User: A methionine on one of the target's helices lies against three hydrophobic side chains of my starting nanobody. The target is a bacterial SCP2 domain-containing protein, possibly just one domain of it.

Target: METHMSDINECLKAANDFKDKMNDNLKVRKLLKRWNPLIHFDTRDSDIKLSFGMSGGMAVSVESGHVGNAELTVTFPTAKDLVDMFYGKLDPTPMYLSGDILVKGHQADVIKLDAITMIIWPEK

Starting nanobody: QVQLQESGGGLVQPGGSLRLSCAASGTLVSSYGHGWYRQAPGKERELVASILGPDIIIYAESVEGRFTISRDNVKNTLYLQMNSLKPEDTAMYYCRDRLTGSWGQGTQVTVSS

What holds them together?

Reply: The structures and outcomes here come from a structural model, so they are plausible predictions that no measurement has confirmed. That methionine, Met118, meets binder Leu47, Leu52 and Ile58, numbering sequentially along each chain. Binder Arg98 forms salt bridges with target Asp91 and Asp114, while binder Glu61 and Glu64 pair with target Lys27.

User: What does phenylalanine in place of Tyr32, in the binder's CDR1 loop, do?

Reply: Predicted binding is about the same. Neither ring holds a steady target contact, so the hydroxyl seems dispensable here. The starting design stays.

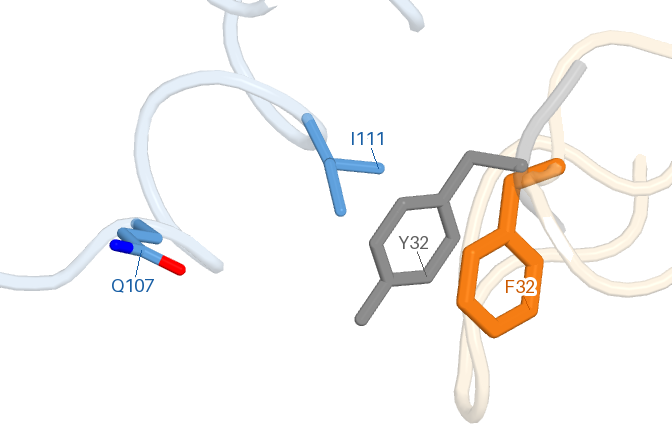
Phenylalanine (orange) in place of Tyr32 (gray), with target Gln107 and Ile111 (blue). These views use one predicted model apiece and draw its polar contacts as dashes; the description keeps to bonds found in a majority of the models.

User: And tryptophan in place of Tyr32?

Reply: Computed binding goes down. The candidate has no reliable pose, and the tyrosine has no steady contact to lose, so the cause is unclear.

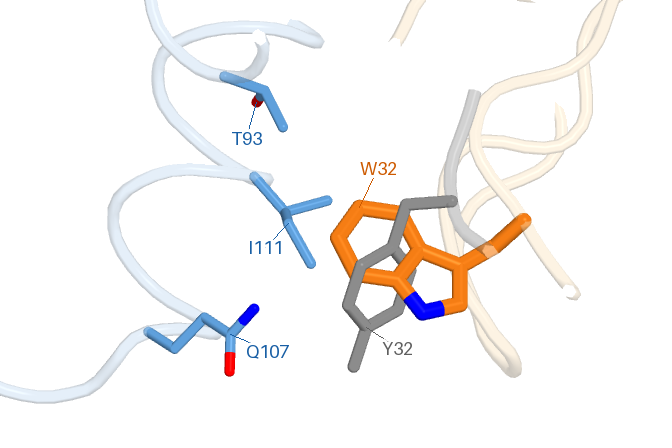
Tryptophan in place of Tyr32, with target Thr93, Gln107 and Ile111.

User: Threonine in place of Tyr32?

Reply: Predicted binding hardly changes. Threonine also makes no lasting contact, although binder Leu47 gains one with target Pro122. Tyrosine stays.

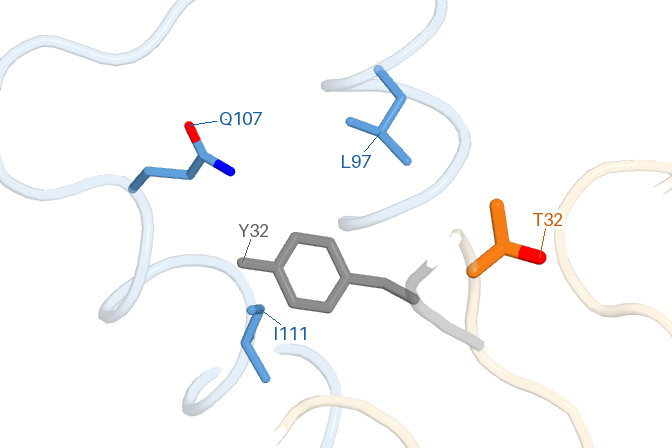
Threonine in place of Tyr32, with target Leu97, Gln107 and Ile111.

User: What about tryptophan in place of Arg96, in CDR3?

Reply: This substitution is predicted to stabilize the complex. Arginine has no steady partner, whereas tryptophan rests against target Met118 and Lys124. Its broad ring probably suits the methionine and the lysine's hydrocarbon stem better than another positive charge does. Binder Arg45 also gains a backbone hydrogen bond to that lysine, and binder Trp103 settles against it. This becomes the best design so far.

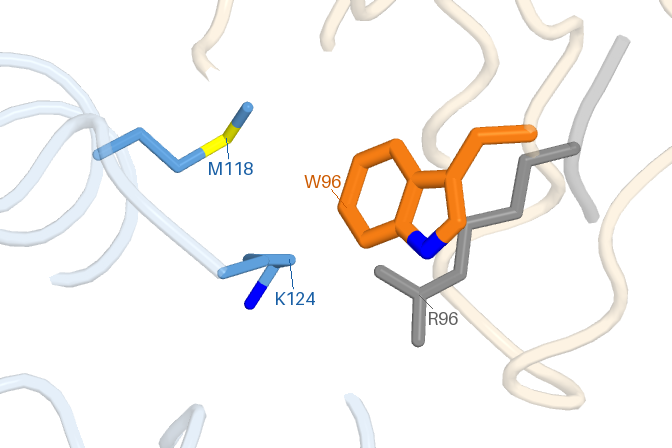
Tryptophan in place of Arg96, with target Met118 and Lys124.

User: From there, threonine in place of Arg98 and methionine in place of Leu99?

Reply: Predicted binding is much weaker, with no dependable pose. These CDR3 substitutions remove the salt bridges to target Asp91 and Asp114 and replace a leucine touching target Pro94. Lost charge pairing is a plausible cause, though neither change is isolated.

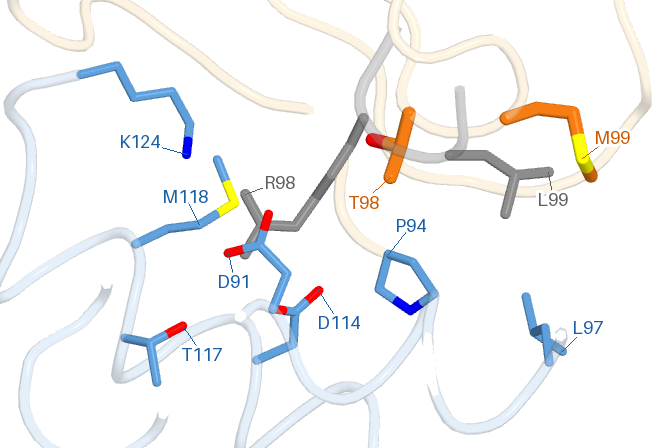
Threonine and methionine in place of Arg98 and Leu99, overlaid on the earlier pose, with target Asp91, Pro94 and Asp114.

User: In CDR2, glutamate in place of Ile58 and asparagine in place of Tyr59?

Reply: Computed binding goes down sharply, and the pose becomes uncertain. The isoleucine covers target Ala115, Met118 and Ile119, a nonpolar patch likely to disfavor a charge. The tyrosine bonds to target Lys27 through its backbone, which asparagine could in principle also do.

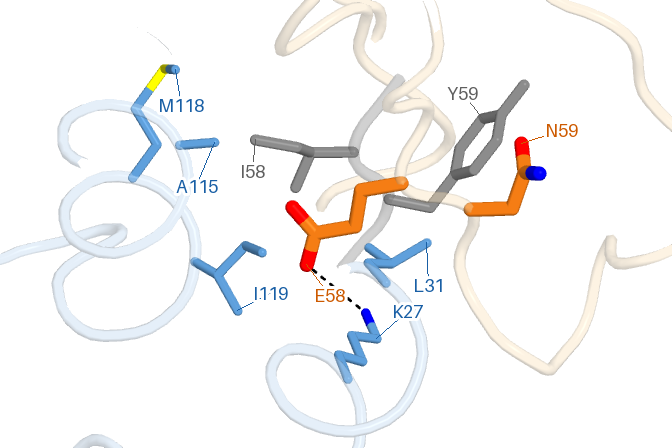
Glutamate and asparagine in place of Ile58 and Tyr59, with target Lys27, Ala115, Met118 and Ile119.

User: Valine in place of Ile56, in the same loop?

Reply: Predicted binding is weaker. Isoleucine leans on target Lys112, while valine only grazes target Ile111 and Ala115. One carbon shorter, it apparently lacks the reach.

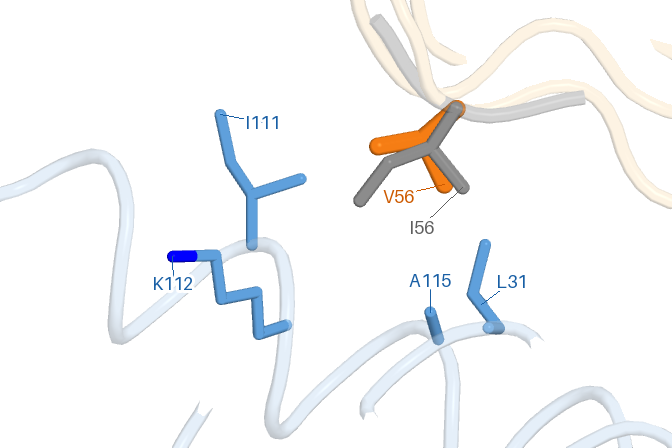
Valine in place of Ile56, with target Ile111, Lys112 and Ala115.

User: Arginine in place of Ile56, with methionine in place of Leu99?

Reply: The pair is predicted to destabilize the complex greatly. The original residues touch target Lys112 and Pro94 respectively, and the candidate cannot be placed reliably. Arginine may be repelled by that lysine, though the methionine could contribute.

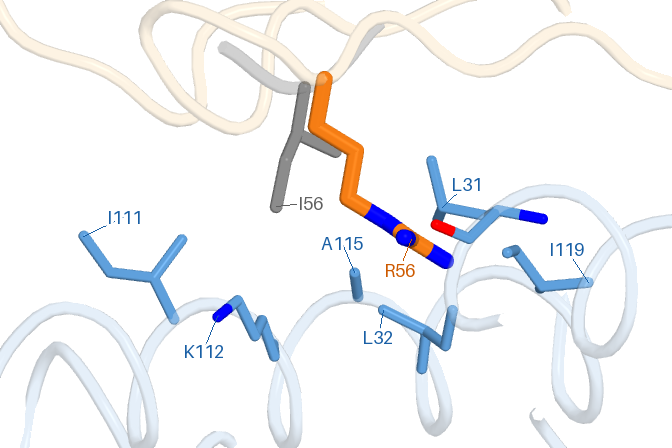
Arginine in place of Ile56, overlaid on the earlier pose, with target Leu31, Ile111 and Lys112.

User: Tryptophan in place of Tyr32, with lysine in place of Ser50?

Reply: Computed binding goes far down, leaving no trustworthy pose. In the best design so far, binder Tyr32 now touches target Thr93 and Ile111 and hydrogen-bonds to Asp114, while the CDR2 serine brushes target Met118. Either larger replacement could crowd the interface.

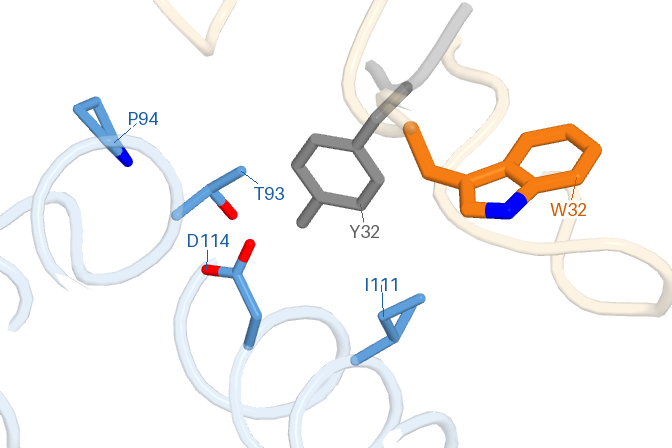
Tryptophan in place of Tyr32, with target Thr93, Ile111 and Asp114.

User: Lysine in place of Arg98 and phenylalanine in place of Thr100?

Reply: Predicted binding is stronger. Lysine keeps both aspartate salt bridges and adds a hydrogen bond to target Thr93. Phenylalanine lies against target Leu97, where threonine has no steady contact, although binder Leu99 loosens from target Pro94. Either the polar fit or the added hydrophobic cover may help, and both substitutions carry forward.

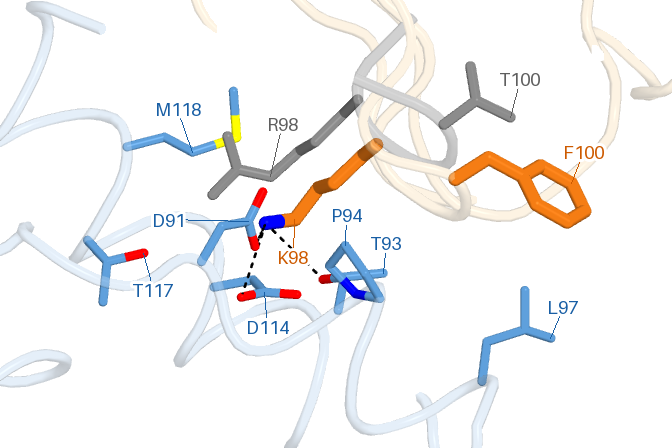
Lysine and phenylalanine in place of Arg98 and Thr100, with target Asp91, Thr93, Leu97 and Asp114.

User: Alanine in place of Ser50 and methionine in place of Leu99?

Reply: Computed binding stays about level, so neither is kept. Alanine skims target Met118 as serine does, and methionine settles on target Leu97 without evident benefit. This hints that its partner substitutions drive the earlier losses.

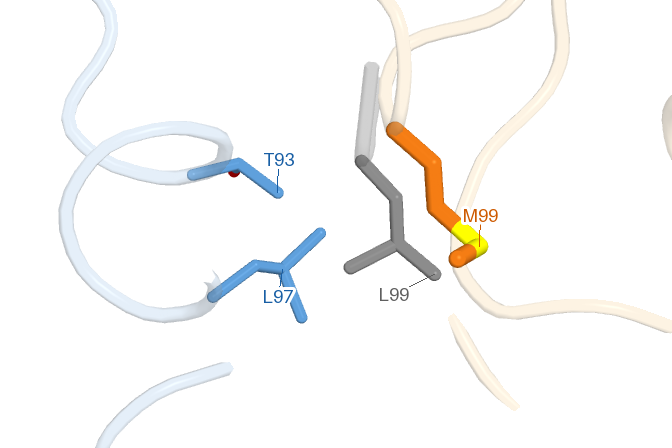
Methionine in place of Leu99, with target Thr93 and Leu97.

User: Serine in place of Trp96?

Reply: That is predicted to destabilize the complex. Serine loses the contacts with target Met118 and Lys124, and binder Lys98 loses its hydrogen bond to target Thr93. The ring may therefore also support its loop.

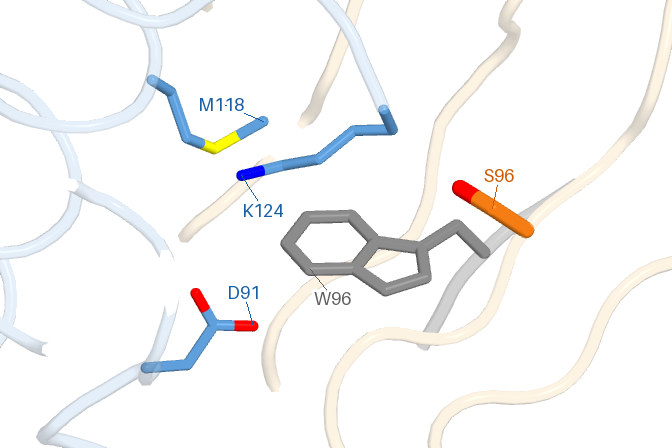
Serine in place of Trp96, with target Asp91, Met118 and Lys124.

User: Aspartate in place of Gly101, in CDR3?

Reply: Predicted binding is essentially unchanged. Glycine only just reaches target Pro94 and aspartate finds no steady partner, so little seems at stake. Glycine stays.

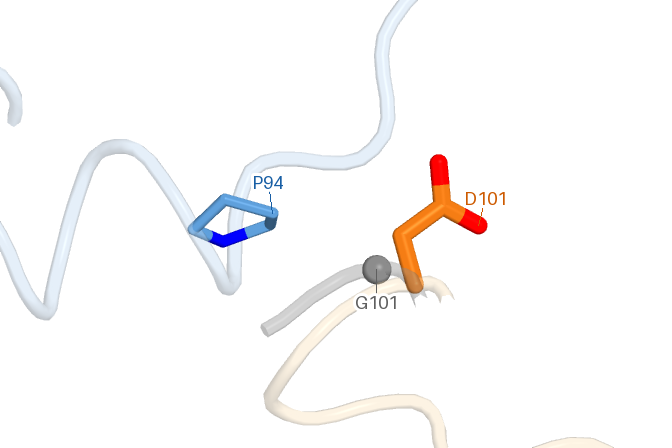
Aspartate in place of Gly101, with target Pro94.

User: In CDR1, asparagine in place of Leu28 and phenylalanine in place of His34?

Reply: Computed binding goes up, making this the best design so far. Neither position steadily touches the target before or after, so the contacts do not explain the gain.

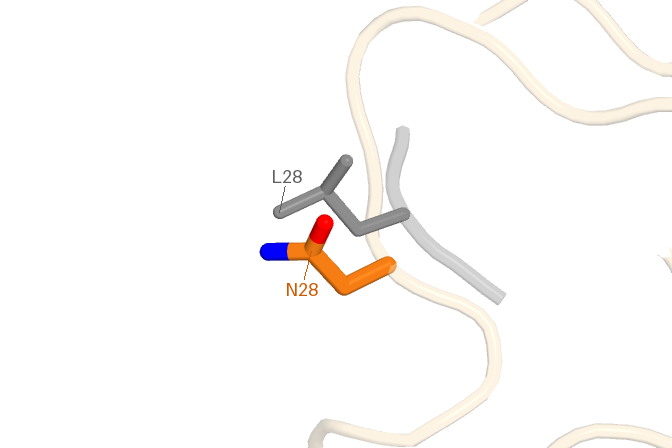
Asparagine in place of Leu28, with no target residue near enough to draw.

User: Arginine in place of Trp96?

Reply: Predicted binding is far weaker. Arginine gives up target Met118 and scarcely reaches Lys124, whose charge may repel it. Binder Tyr37 and Glu44 also lose contact with target Lys124 and Glu123 respectively, and new contacts elsewhere do not compensate.

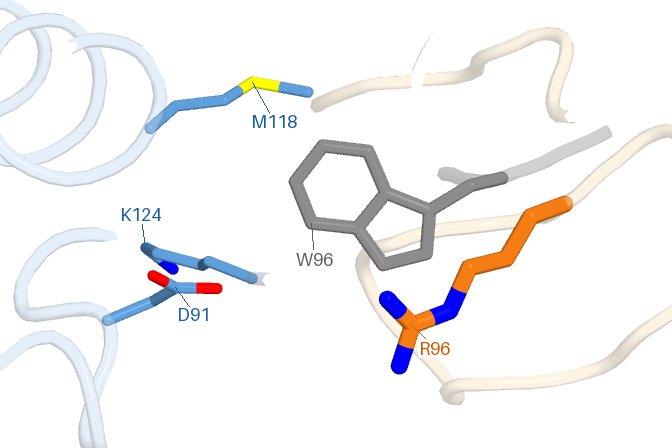
Arginine in place of Trp96, with target Asp91, Met118 and Lys124.

User: Phenylalanine in place of Leu99 and asparagine in place of Phe100?

Reply: Together they are predicted to destabilize the complex severely. Both original residues cover target Leu97. The new phenylalanine reaches it and target Thr93, but asparagine holds nothing, and binder Tyr32 loses its packing against target Thr93, Gln107 and Ile111. Moving the ring may disturb the neighboring loop.

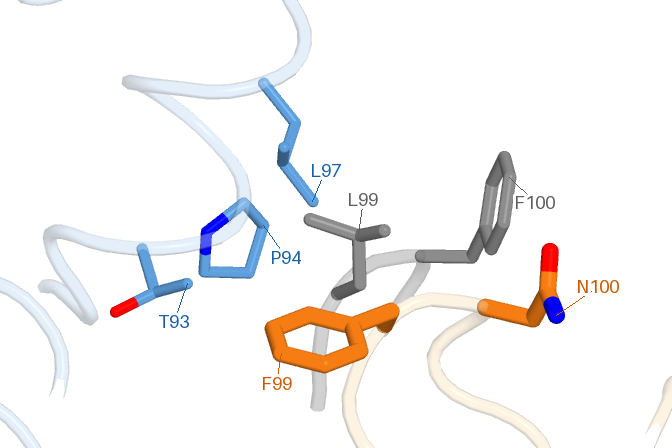
Phenylalanine and asparagine in place of Leu99 and Phe100, with target Thr93, Pro94 and Leu97.

User: Proline in place of Leu52 and methionine in place of Tyr59?

Reply: Computed binding goes down steeply, and no convincing pose emerges. The leucine sits on target Ala115 and Met118, and the tyrosine's backbone bonds to target Lys27. Proline could both remove packing and distort CDR2, but its share is uncertain.

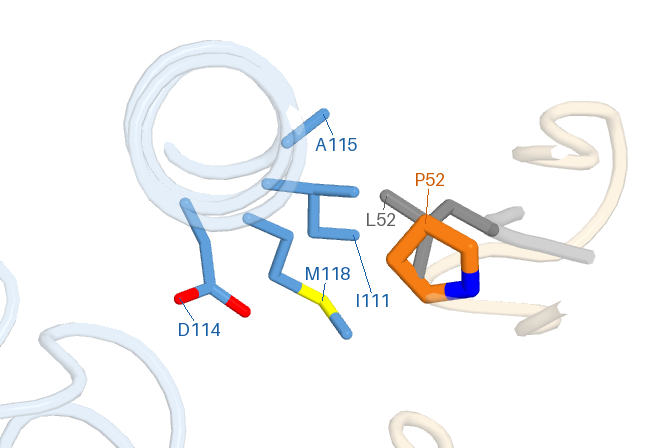
Proline in place of Leu52, with target Ala115 and Met118.

User: Arginine in place of both Trp96 and Lys98?

Reply: Predicted binding is much weaker. Binder Arg96 loses the tryptophan's contacts, while Arg98 keeps the salt bridge to target Asp91 but lacks the bonds to Asp114 and Thr93. The substitution at 96 causes a large drop alone, so the other's cost is unclear.

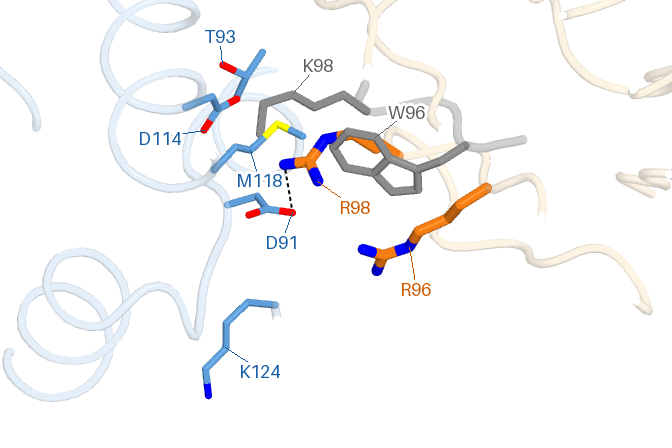
Arginines in place of Trp96 and Lys98, with target Asp91, Asp114, Met118 and Lys124.

User: Serine in place of Tyr59?

Reply: Computed binding holds roughly steady, and tyrosine stays. Serine keeps the backbone hydrogen bond to target Lys27, which suggests that the ring matters little.

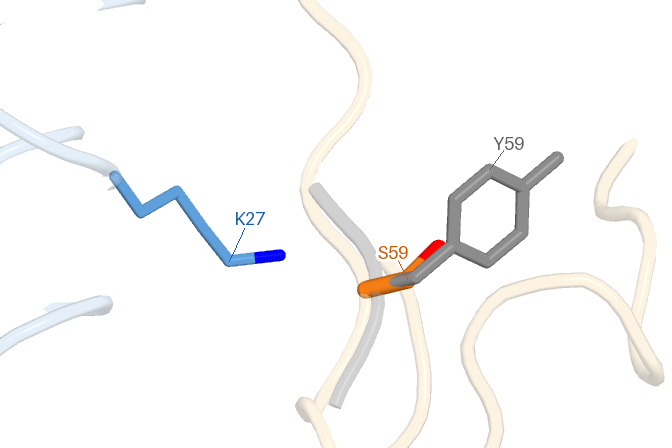
Serine in place of Tyr59, with target Lys27.

User: Which design is best overall?

Reply: The one combining Asn28, Phe34, Trp96, Lys98 and Phe100. Its predicted binding is far stronger than the starting nanobody's, and its interface is modelled with confidence.

Final design: QVQLQESGGGLVQPGGSLRLSCAASGTNVSSYGFGWYRQAPGKERELVASILGPDIIIYAESVEGRFTISRDNVKNTLYLQMNSLKPEDTAMYYCWDKLFGSWGQGTQVTVSS

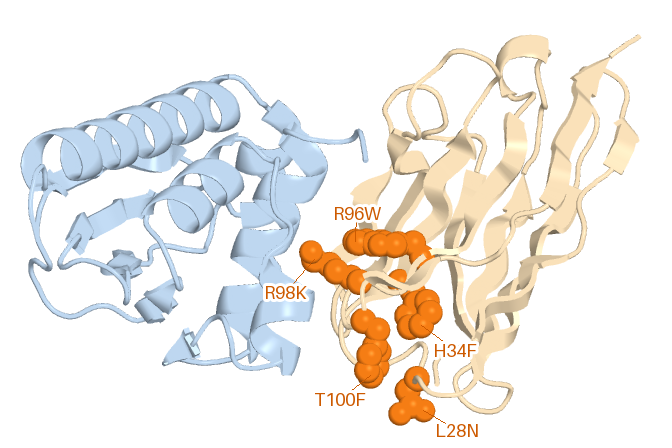
The final complex, with the target pale blue, the binder pale orange and the substituted side chains as orange spheres.

User: So what does this target want from a binder?

Reply: The predictions favor hydrophobic cover around target Met118, with charge pairing beside it. On the binder, that means Leu52 and Ile58 against the helix, the full reach of Ile56, and tryptophan at 96 spanning target Met118 and Lys124. They favor a positive side chain at binder position 98 for target Asp91 and Asp114, with lysine doing best in combination with Phe100, which joins Leu99 over target Leu97. Binder Asn28 and Phe34 help as a pair for unclear reasons, and position 59 appears to work through its backbone.

The predictions argue against serine or arginine at 96, a shorter side chain at 56 and tryptophan at 32. Less certainly, since these come from paired substitutions, they also disfavor charges at 50, 56 or 58, proline at 52, a neutral residue at 98 and moving the aromatic ring from 100 to 99.